The target is ferrous iron transport protein A from Piscirickettsiaceae.

Target sequence: MNANDKLQQIPVSDLCALDQCPVGSECEICQINGDAAERLRLLNLGFHRKSNVKLLQVRNNNYIVCVDGSRFALSKDMANKLAVQMKKRA

Starting nanobody, numbered sequentially along the chain: EVQLVESGGGLVQAGGSLRLSCVASGITSFEFLDAWYRQPPGNERDWVATILDDHTFYADSVKGRFTVSRDNAKNTLYLQMNSLEPEDTATYYCWDDDNDIWGQGTLVTVSS

The predicted pose of the binder on its target:
């Protein structure tokens, strides 16, 4: 159980808003900020705590993301409301 | 039961500062307070700021002017508001996402 503490954890310093992430980032959602209607809309699309999100492309301030195999375009304002933990490159 | 009490609101001139506090009380929570919201008169509640661990997140309209912080030993969430503008006039609420509860709010009025 405590045989090896050498495994590195992903640093907490990798937390950021999705709109600040590099293109190609794979992230885990930690918190969804925004008013009740915005949060409900995102939840209905599959964006919830612990969801995996990949930032595929940024075009004209539209953030193209993949969640559970589905692609969505988020405005910069909506992307700013997703607090994410960036995963290290596999 | 968990109760959230906001305080520190009041009337302030544009360019001024206020510090809001939100104290959690009741049965010990398993999560910390993490967010401030505000409701301008006649409008919906808007997100203001969130703190997760040591990382802070802000709505674009308050970046550089507001600072959220937390004292876990006191179960208290703070919002330092600087360079206040009339558009910041609102009732400010803290929110505990884990229990999905809100405080009663504290009114901030910014006059020009």
């Amino acid at each position: 159980m405590n045989a090896n503490d050498k495994l590195q954890q992903i640093p907490v310093s990798d937390l950021c808003a999705l709109d600040q992430c590099p293109v190609g980032s794979e992230c885990e959602i930690c918190q969804i900020n925004g008013d009740a209607a915005e949060r409900l809309r995102l939840l209905n699309l599959g964006f919830h705590r612990k969801s995996n999100v990949k930032l595929l492309q940024v075009r004209n301030n539209n953030y193209i993301v993949c969640v559970d195999g589905s692609r969505f375009a988020l405005s910069k304002d909506m992307a700013n409301k997703l607090a994410v933990q960036m995963k290290k490159r596999a | 039961e968990v109760q959230l009490v906001e305080s520190g609101g009041g009337l302030v001139q544009a360019g001024g500062s206020l510090r809001l506090s939100c104290v959690a009380s009741g049965i010990t929570s398993f999560e910390f307070l993490d967010a401030w919201y505000r409701q301008p008169p006649g409008n919906e509640r808007d997100w203001v700021a969130t703190i997760l661990d040591d990382h802070t997140f802000y709505a674009d309209s308050v970046k550089g002017r507001f600072t959220v912080s937390r004292d876990n030993a006191k179960n208290t969430l703070y919002l330092q508001m600087n360079s206040l503008e009339p558009e910041d006039t609102a009732t400010y609420y803290c929110w505990d996402d884990d229990n999905d509860i809100w405080g009663q709010g504290t009114l901030v009025t910014v006059s020009s």

All structures here come from modelling, and every effect on binding is predicted from them rather than measured.

What happens when F57T puts a small polar side chain in the binder's CDR2?

Result: Computed binding goes down sharply. In the starting design, our first template, Phe57 lies across the target's Leu15, Cys16, Ala17 and Ala83. Threonine probably cannot cover this largely nonpolar patch, and the candidate cannot be placed reliably.

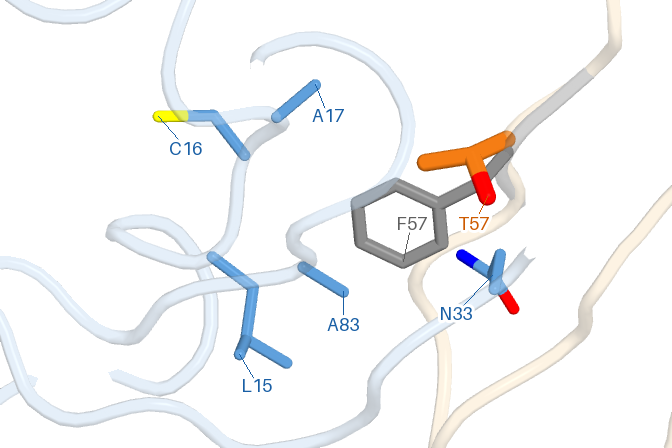
F57T overlaid on the earlier pose near Leu15, Cys16, Ala17 and Ala83, with the old side chain gray, the new one orange and target residues blue. In every panel, a dashed line is a polar contact in that particular model; a bond that most other predictions lack is treated as absent in the text.

How does L52V, a shortening in the same loop, fare?

Result: The calculation strongly disfavors it. The binder's Leu52 rests against the target's Gln31, while the valine candidate has no dependable pose. Valine keeps the hydrophobic character but may lack the reach.

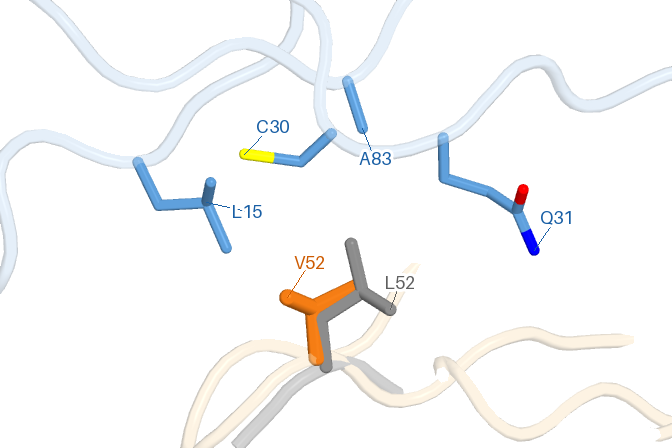
L52V beside the target's Leu15, Cys30 and Gln31.

What about exchanging a CDR2 acid for an aromatic ring with D53Y?

Result: This candidate is expected to be a stronger binder. Asp53 only grazes the target's Leu15, whereas Tyr53 meets Val12, and a ring plausibly suits these nonpolar neighbors better than a charge. The binder's Leu52 also gains contact with Leu15 and Cys30, and its Leu33 with Gln31, although Tyr37 loses a hydrogen bond to the target's Arg39. D53Y enters the template.

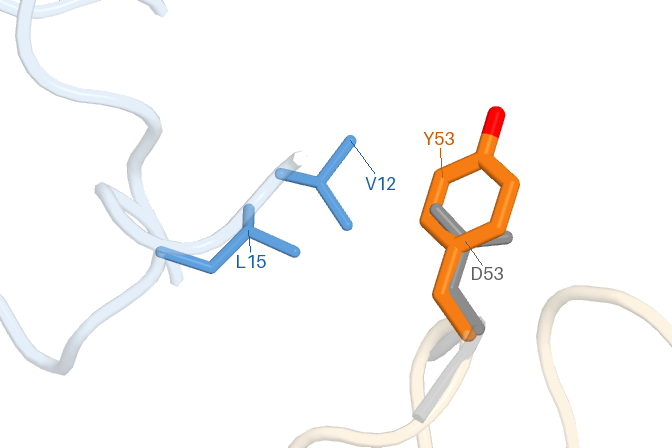
D53Y with the target's Val12 and Leu15.

Where does Y53V+F57Y take this template?

Result: Computed binding falls steeply. Before the change, Tyr53 touches the target's Val12, and Phe57 touches Cys16, Ala17 and Ala83; afterward, the pose is uncertain. A smaller residue at 53 or a hydroxyl on the nonpolar patch could each be responsible.

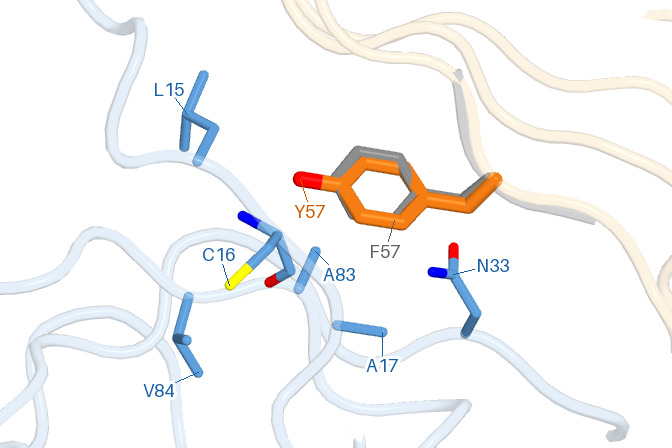
F57Y overlaid on the earlier pose near the target's Cys16, Ala17 and Ala83.

What does F32Y+L52I do, with one mutation in CDR1 and one in CDR2?

Result: The calculation favors the pair, and both join the template. Binder residue 32 makes no lasting target contact as either ring. Ile52 keeps leucine's contact with the target's Leu15 but not with Cys30, and the binder's Asp46 comes near the like-charged Glu38. These contacts do not explain the gain, and neither mutation can be credited alone.

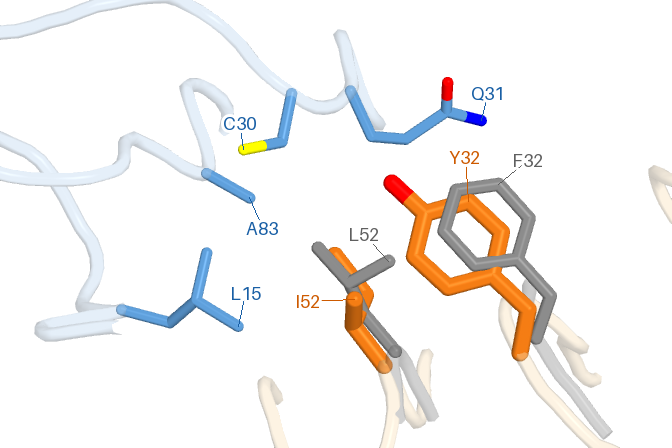
L52I and F32Y, with the target's Leu15, Cys30 and Gln31.

How about L33F+D97S, which enlarges a CDR1 residue and removes a CDR3 charge?

Result: The pair is predicted to be very harmful. Leu33 sits against the target's Gln31, but Phe33 only skims Cys30, Gln31 and Arg49. Ser97 replaces the salt bridge from Asp97 to the target's Arg49 with a hydrogen bond to Gln31. The binder's Tyr58 and Lys63 also lose their hydrogen bonds to Asn80, suggesting a wider shift that gains at Tyr37 and Tyr53 do not offset.

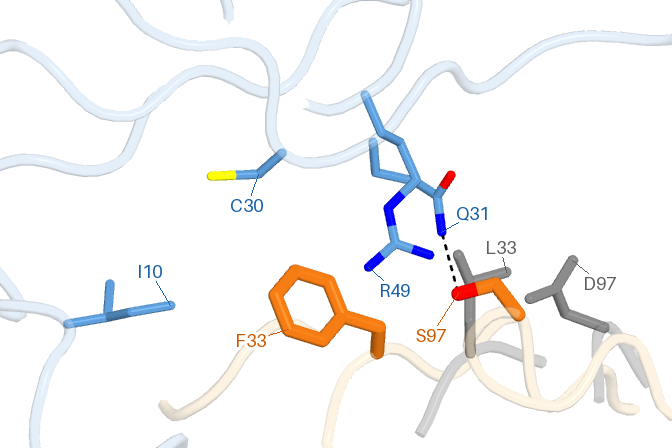
L33F and D97S near the target's Cys30, Gln31 and Arg49.

What follows from trimming two side chains with L33A+Y58F?

Result: Computed binding goes down. Ala33 hardly reaches the target's Gln31, while Phe58 keeps the hydrogen bond to Asn80, which uses the binder's backbone. Lost packing at 33 is the likelier cause, though the mutations are not tested separately.

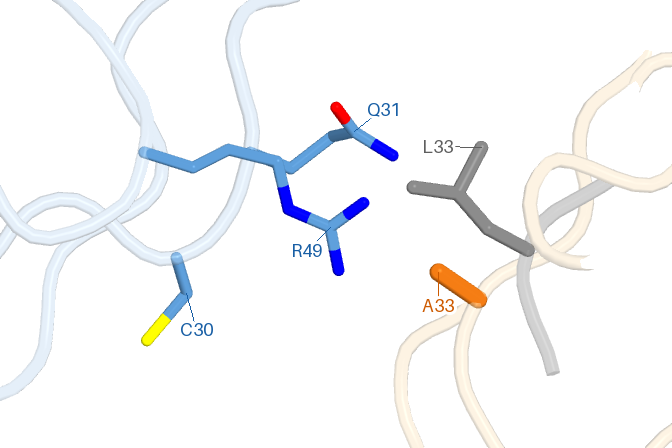
L33A near the target's Cys30, Gln31 and Arg49.

What is the effect of T50Y in CDR2?

Result: A much weaker binder is expected. Thr50 hydrogen-bonds to the target's Asn33, and with tyrosine no trustworthy pose emerges. The ring is probably too large to put its hydroxyl where threonine does.

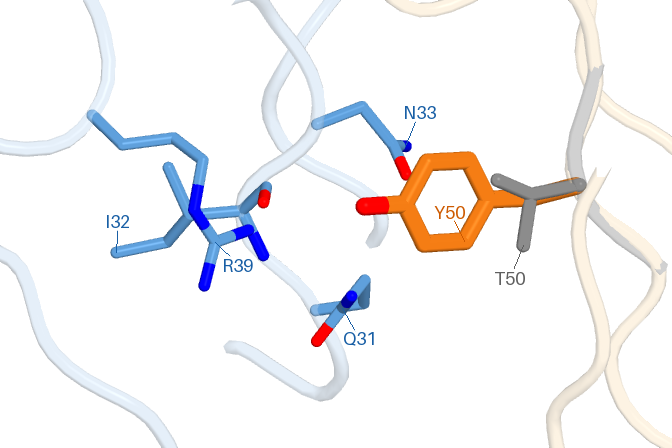
T50Y overlaid on the earlier pose near the target's Gln31, Asn33 and Arg39.

How does the calculation treat D97E, which lengthens the CDR3 acid?

Result: It is strongly disfavored. Glu97 still forms the salt bridge to the target's Arg49, but the binder's Trp47, in the framework, loses its hydrogen bond to Asn33. The extra length may nudge the binder out of position, so keeping a charge pair is no guarantee.

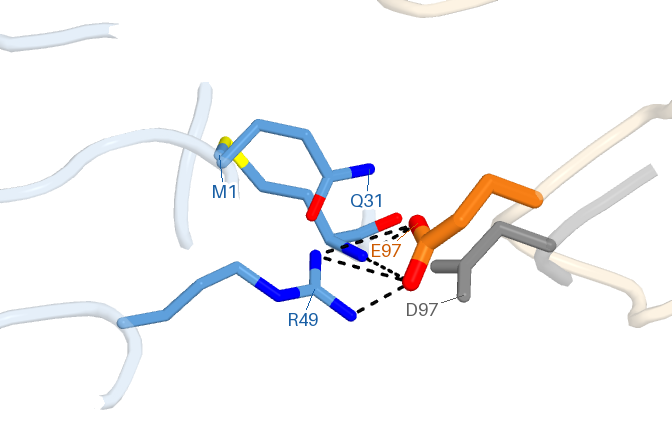
D97E with the target's Gln31 and Arg49.

What if L33W places the largest aromatic in CDR1?

Result: Computed binding drops a long way. Trp33 reaches the target's Lys6, Ile10 and Arg49 but gives up leucine's contact with Gln31. Touching new surface apparently does not make up for a poorer local fit.

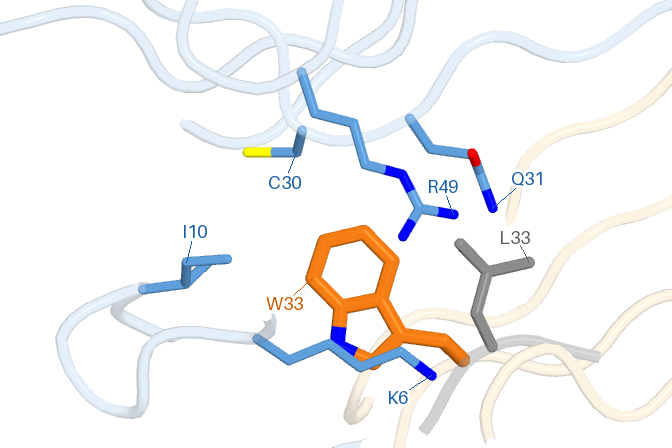
L33W among the target's Lys6, Ile10, Gln31 and Arg49.

And the combination L33W+F57R?

Result: This too is predicted to be very harmful. The candidate finds no settled pose to replace the contacts of Leu33 with the target's Gln31 and of Phe57 with the Leu15 patch. L33W is damaging alone, so the arginine's share is unclear here.

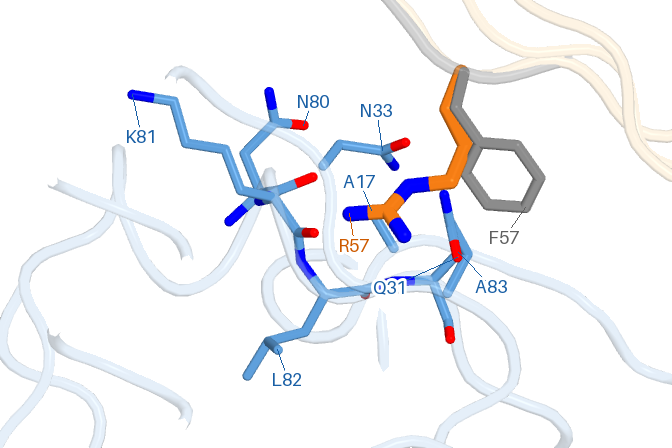
F57R overlaid on the earlier pose near the target's Ala17, Asn80 and Ala83.

What comes of making CDR2 more polar with I52R+F57Y?

Result: The calculation heavily disfavors it, and the pose becomes unreliable. In the template, Ile52 and Phe57 both lean on the target's Leu15. Burying a charge or a hydroxyl there is likely costly, but their effects cannot be separated.

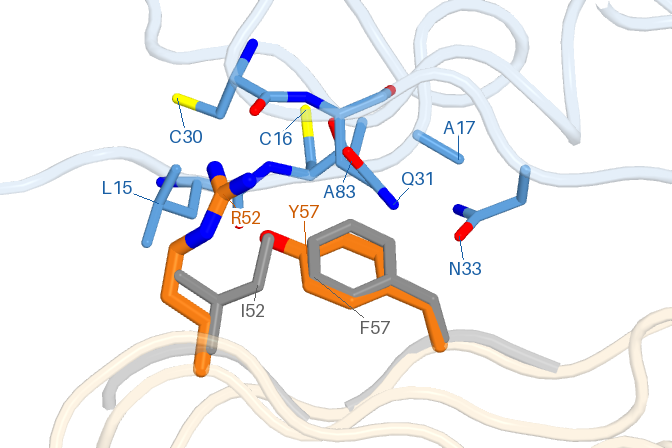
I52R and F57Y overlaid on the earlier pose near the target's Leu15, Gln31 and Ala83.

How does I52K fare on its own?

Result: It is expected to bind far more weakly. Lys52 still touches the target's Leu15 and adds a hydrogen bond to Gln31, but brings its positive charge close to Arg49. The binder's Leu33 also loses contact with Gln31. Repulsion and disturbed packing plausibly outweigh the new bond.

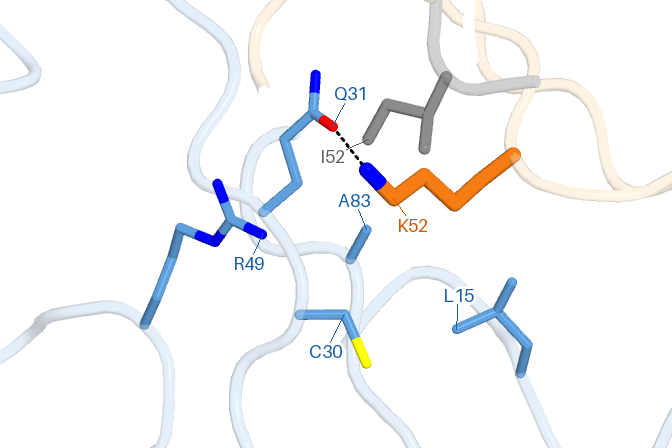
I52K with the target's Leu15, Gln31 and Arg49.

What happens when D97Q turns the CDR3 acid into a neutral amide?

Result: Computed binding goes down substantially. Like serine, Gln97 hydrogen-bonds to the target's Gln31 instead of pairing with Arg49. The binder's Tyr37 and Trp95 gain contacts with Arg39, but these seem a poor exchange.

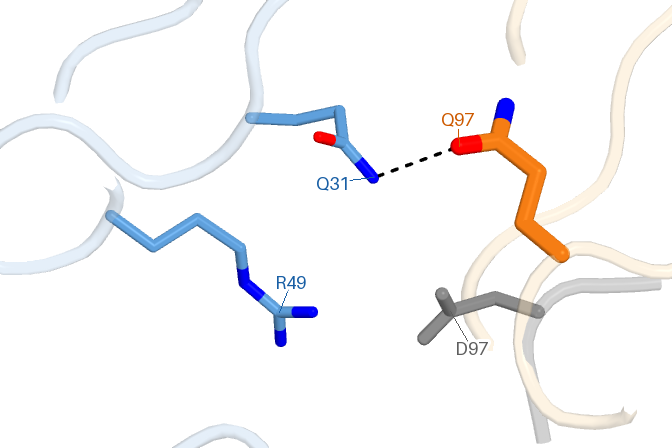
D97Q beside the target's Gln31 and Arg49.

What about T50V+F57Y, which removes one CDR2 hydroxyl and adds another?

Result: The pair is strongly disfavored, and its placement is uncertain. Valine resembles Thr50 in shape but cannot make its side-chain hydrogen bond to the target's Asn33. Tyr57 again brings a polar group to the nonpolar patch, so either mutation could be at fault.

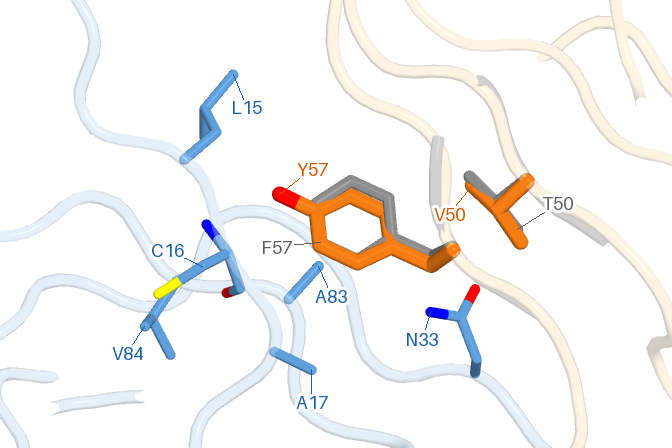
T50V and F57Y overlaid on the earlier pose near the target's Leu15, Asn33 and Ala83.

Where does an aromatic in CDR3 lead, with D97Y?

Result: It is predicted to be harmless, leaving computed binding about level, and the template keeps Asp97. Tyr97 lies against the target's Arg49 in place of the salt bridge. Rings often associate well with arginine, which may compensate, so a negative charge is not essential here.

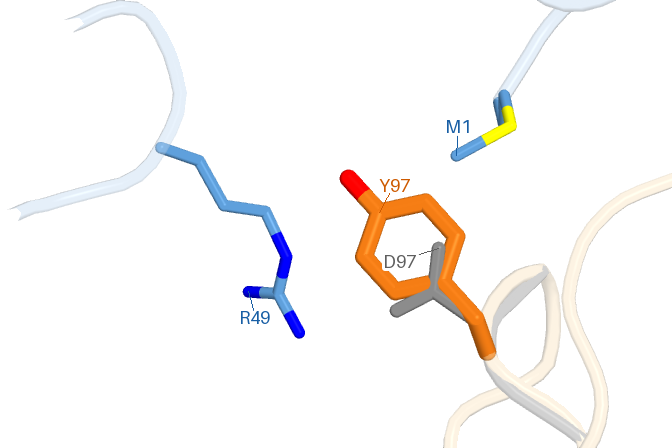
D97Y near the target's Met1 and Arg49, with the old binder overlaid on the new pose.

What do two isoleucines, L33I+D97I, bring?

Result: A weaker binder is expected. Ile33 keeps the contact with the target's Gln31, and Ile97 settles against Gln31 too, leaving Arg49. The binder's Trp47 and Tyr58 lose their hydrogen bonds to Asn33 and Asn80. These losses may explain the decline, though neither mutation is isolated.

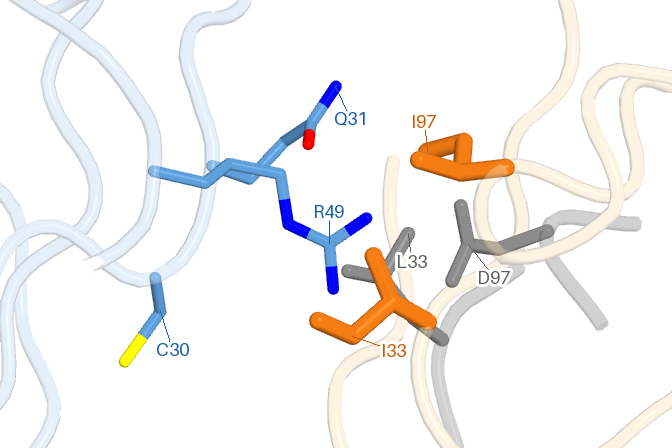
L33I and D97I near the target's Cys30, Gln31 and Arg49.

How does F57R behave alone?

Result: Computed binding plunges. Arginine replaces the ring covering the target's Leu15, Cys16, Ala17 and Ala83, and no convincing pose is found. A flexible, charged side chain probably suits this surface poorly.

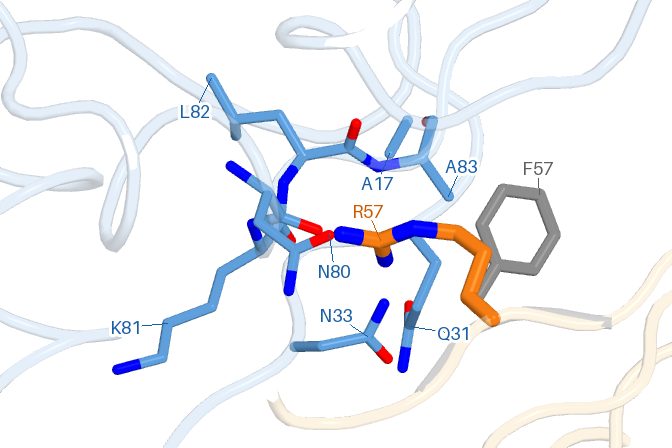
F57R overlaid on the earlier pose near the target's Ala17, Lys81 and Ala83.

The best design overall carries F32Y+L52I+D53Y. It is predicted to bind far better than the start, with moderate confidence in its modelled interface.

Final sequence: EVQLVESGGGLVQAGGSLRLSCVASGITSFEYLDAWYRQPPGNERDWVATIIYDHTFYADSVKGRFTVSRDNAKNTLYLQMNSLEPEDTATYYCWDDDNDIWGQGTLVTVSS

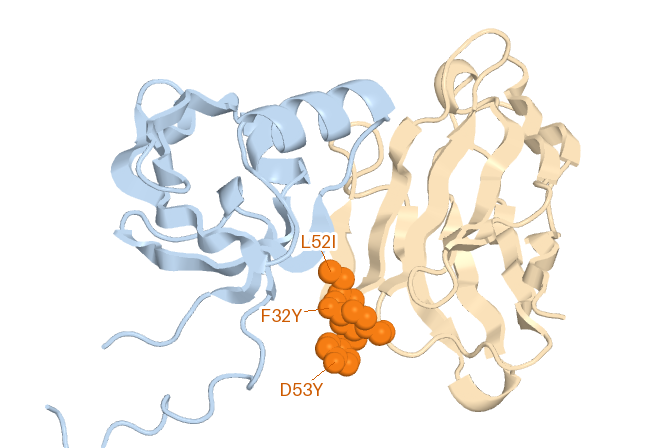
The final complex, with the target pale blue, the binder pale orange and the side chains from F32Y+L52I+D53Y as orange spheres.

The predictions favor nonpolar cover for the target's strand patch of Leu15, Cys16, Ala17 and Ala83. That means phenylalanine at binder position 57 and isoleucine or leucine at 52, with His55 also touching Leu15. Tyrosine is preferred to aspartate at 53, although its Val12 contact does not persist in the final model. Leucine at 33 supplies a medium-sized hydrophobic partner for the target's Gln31.

Among polar contacts, the favored design has Thr50 and Trp47 hydrogen-bonding to the target's Asn33, and Lys63 and the Tyr58 backbone to Asn80; the mutations do not test Trp47 or Lys63. Position 97 does best engaging Arg49 through a short acid or a tyrosine ring.

The calculations argue against threonine or arginine at 57, valine or lysine at 52, tyrosine at 50, tryptophan at 33, and glutamate or glutamine at 97. Tyrosine at 57 is also suspect, though it appears only alongside other mutations.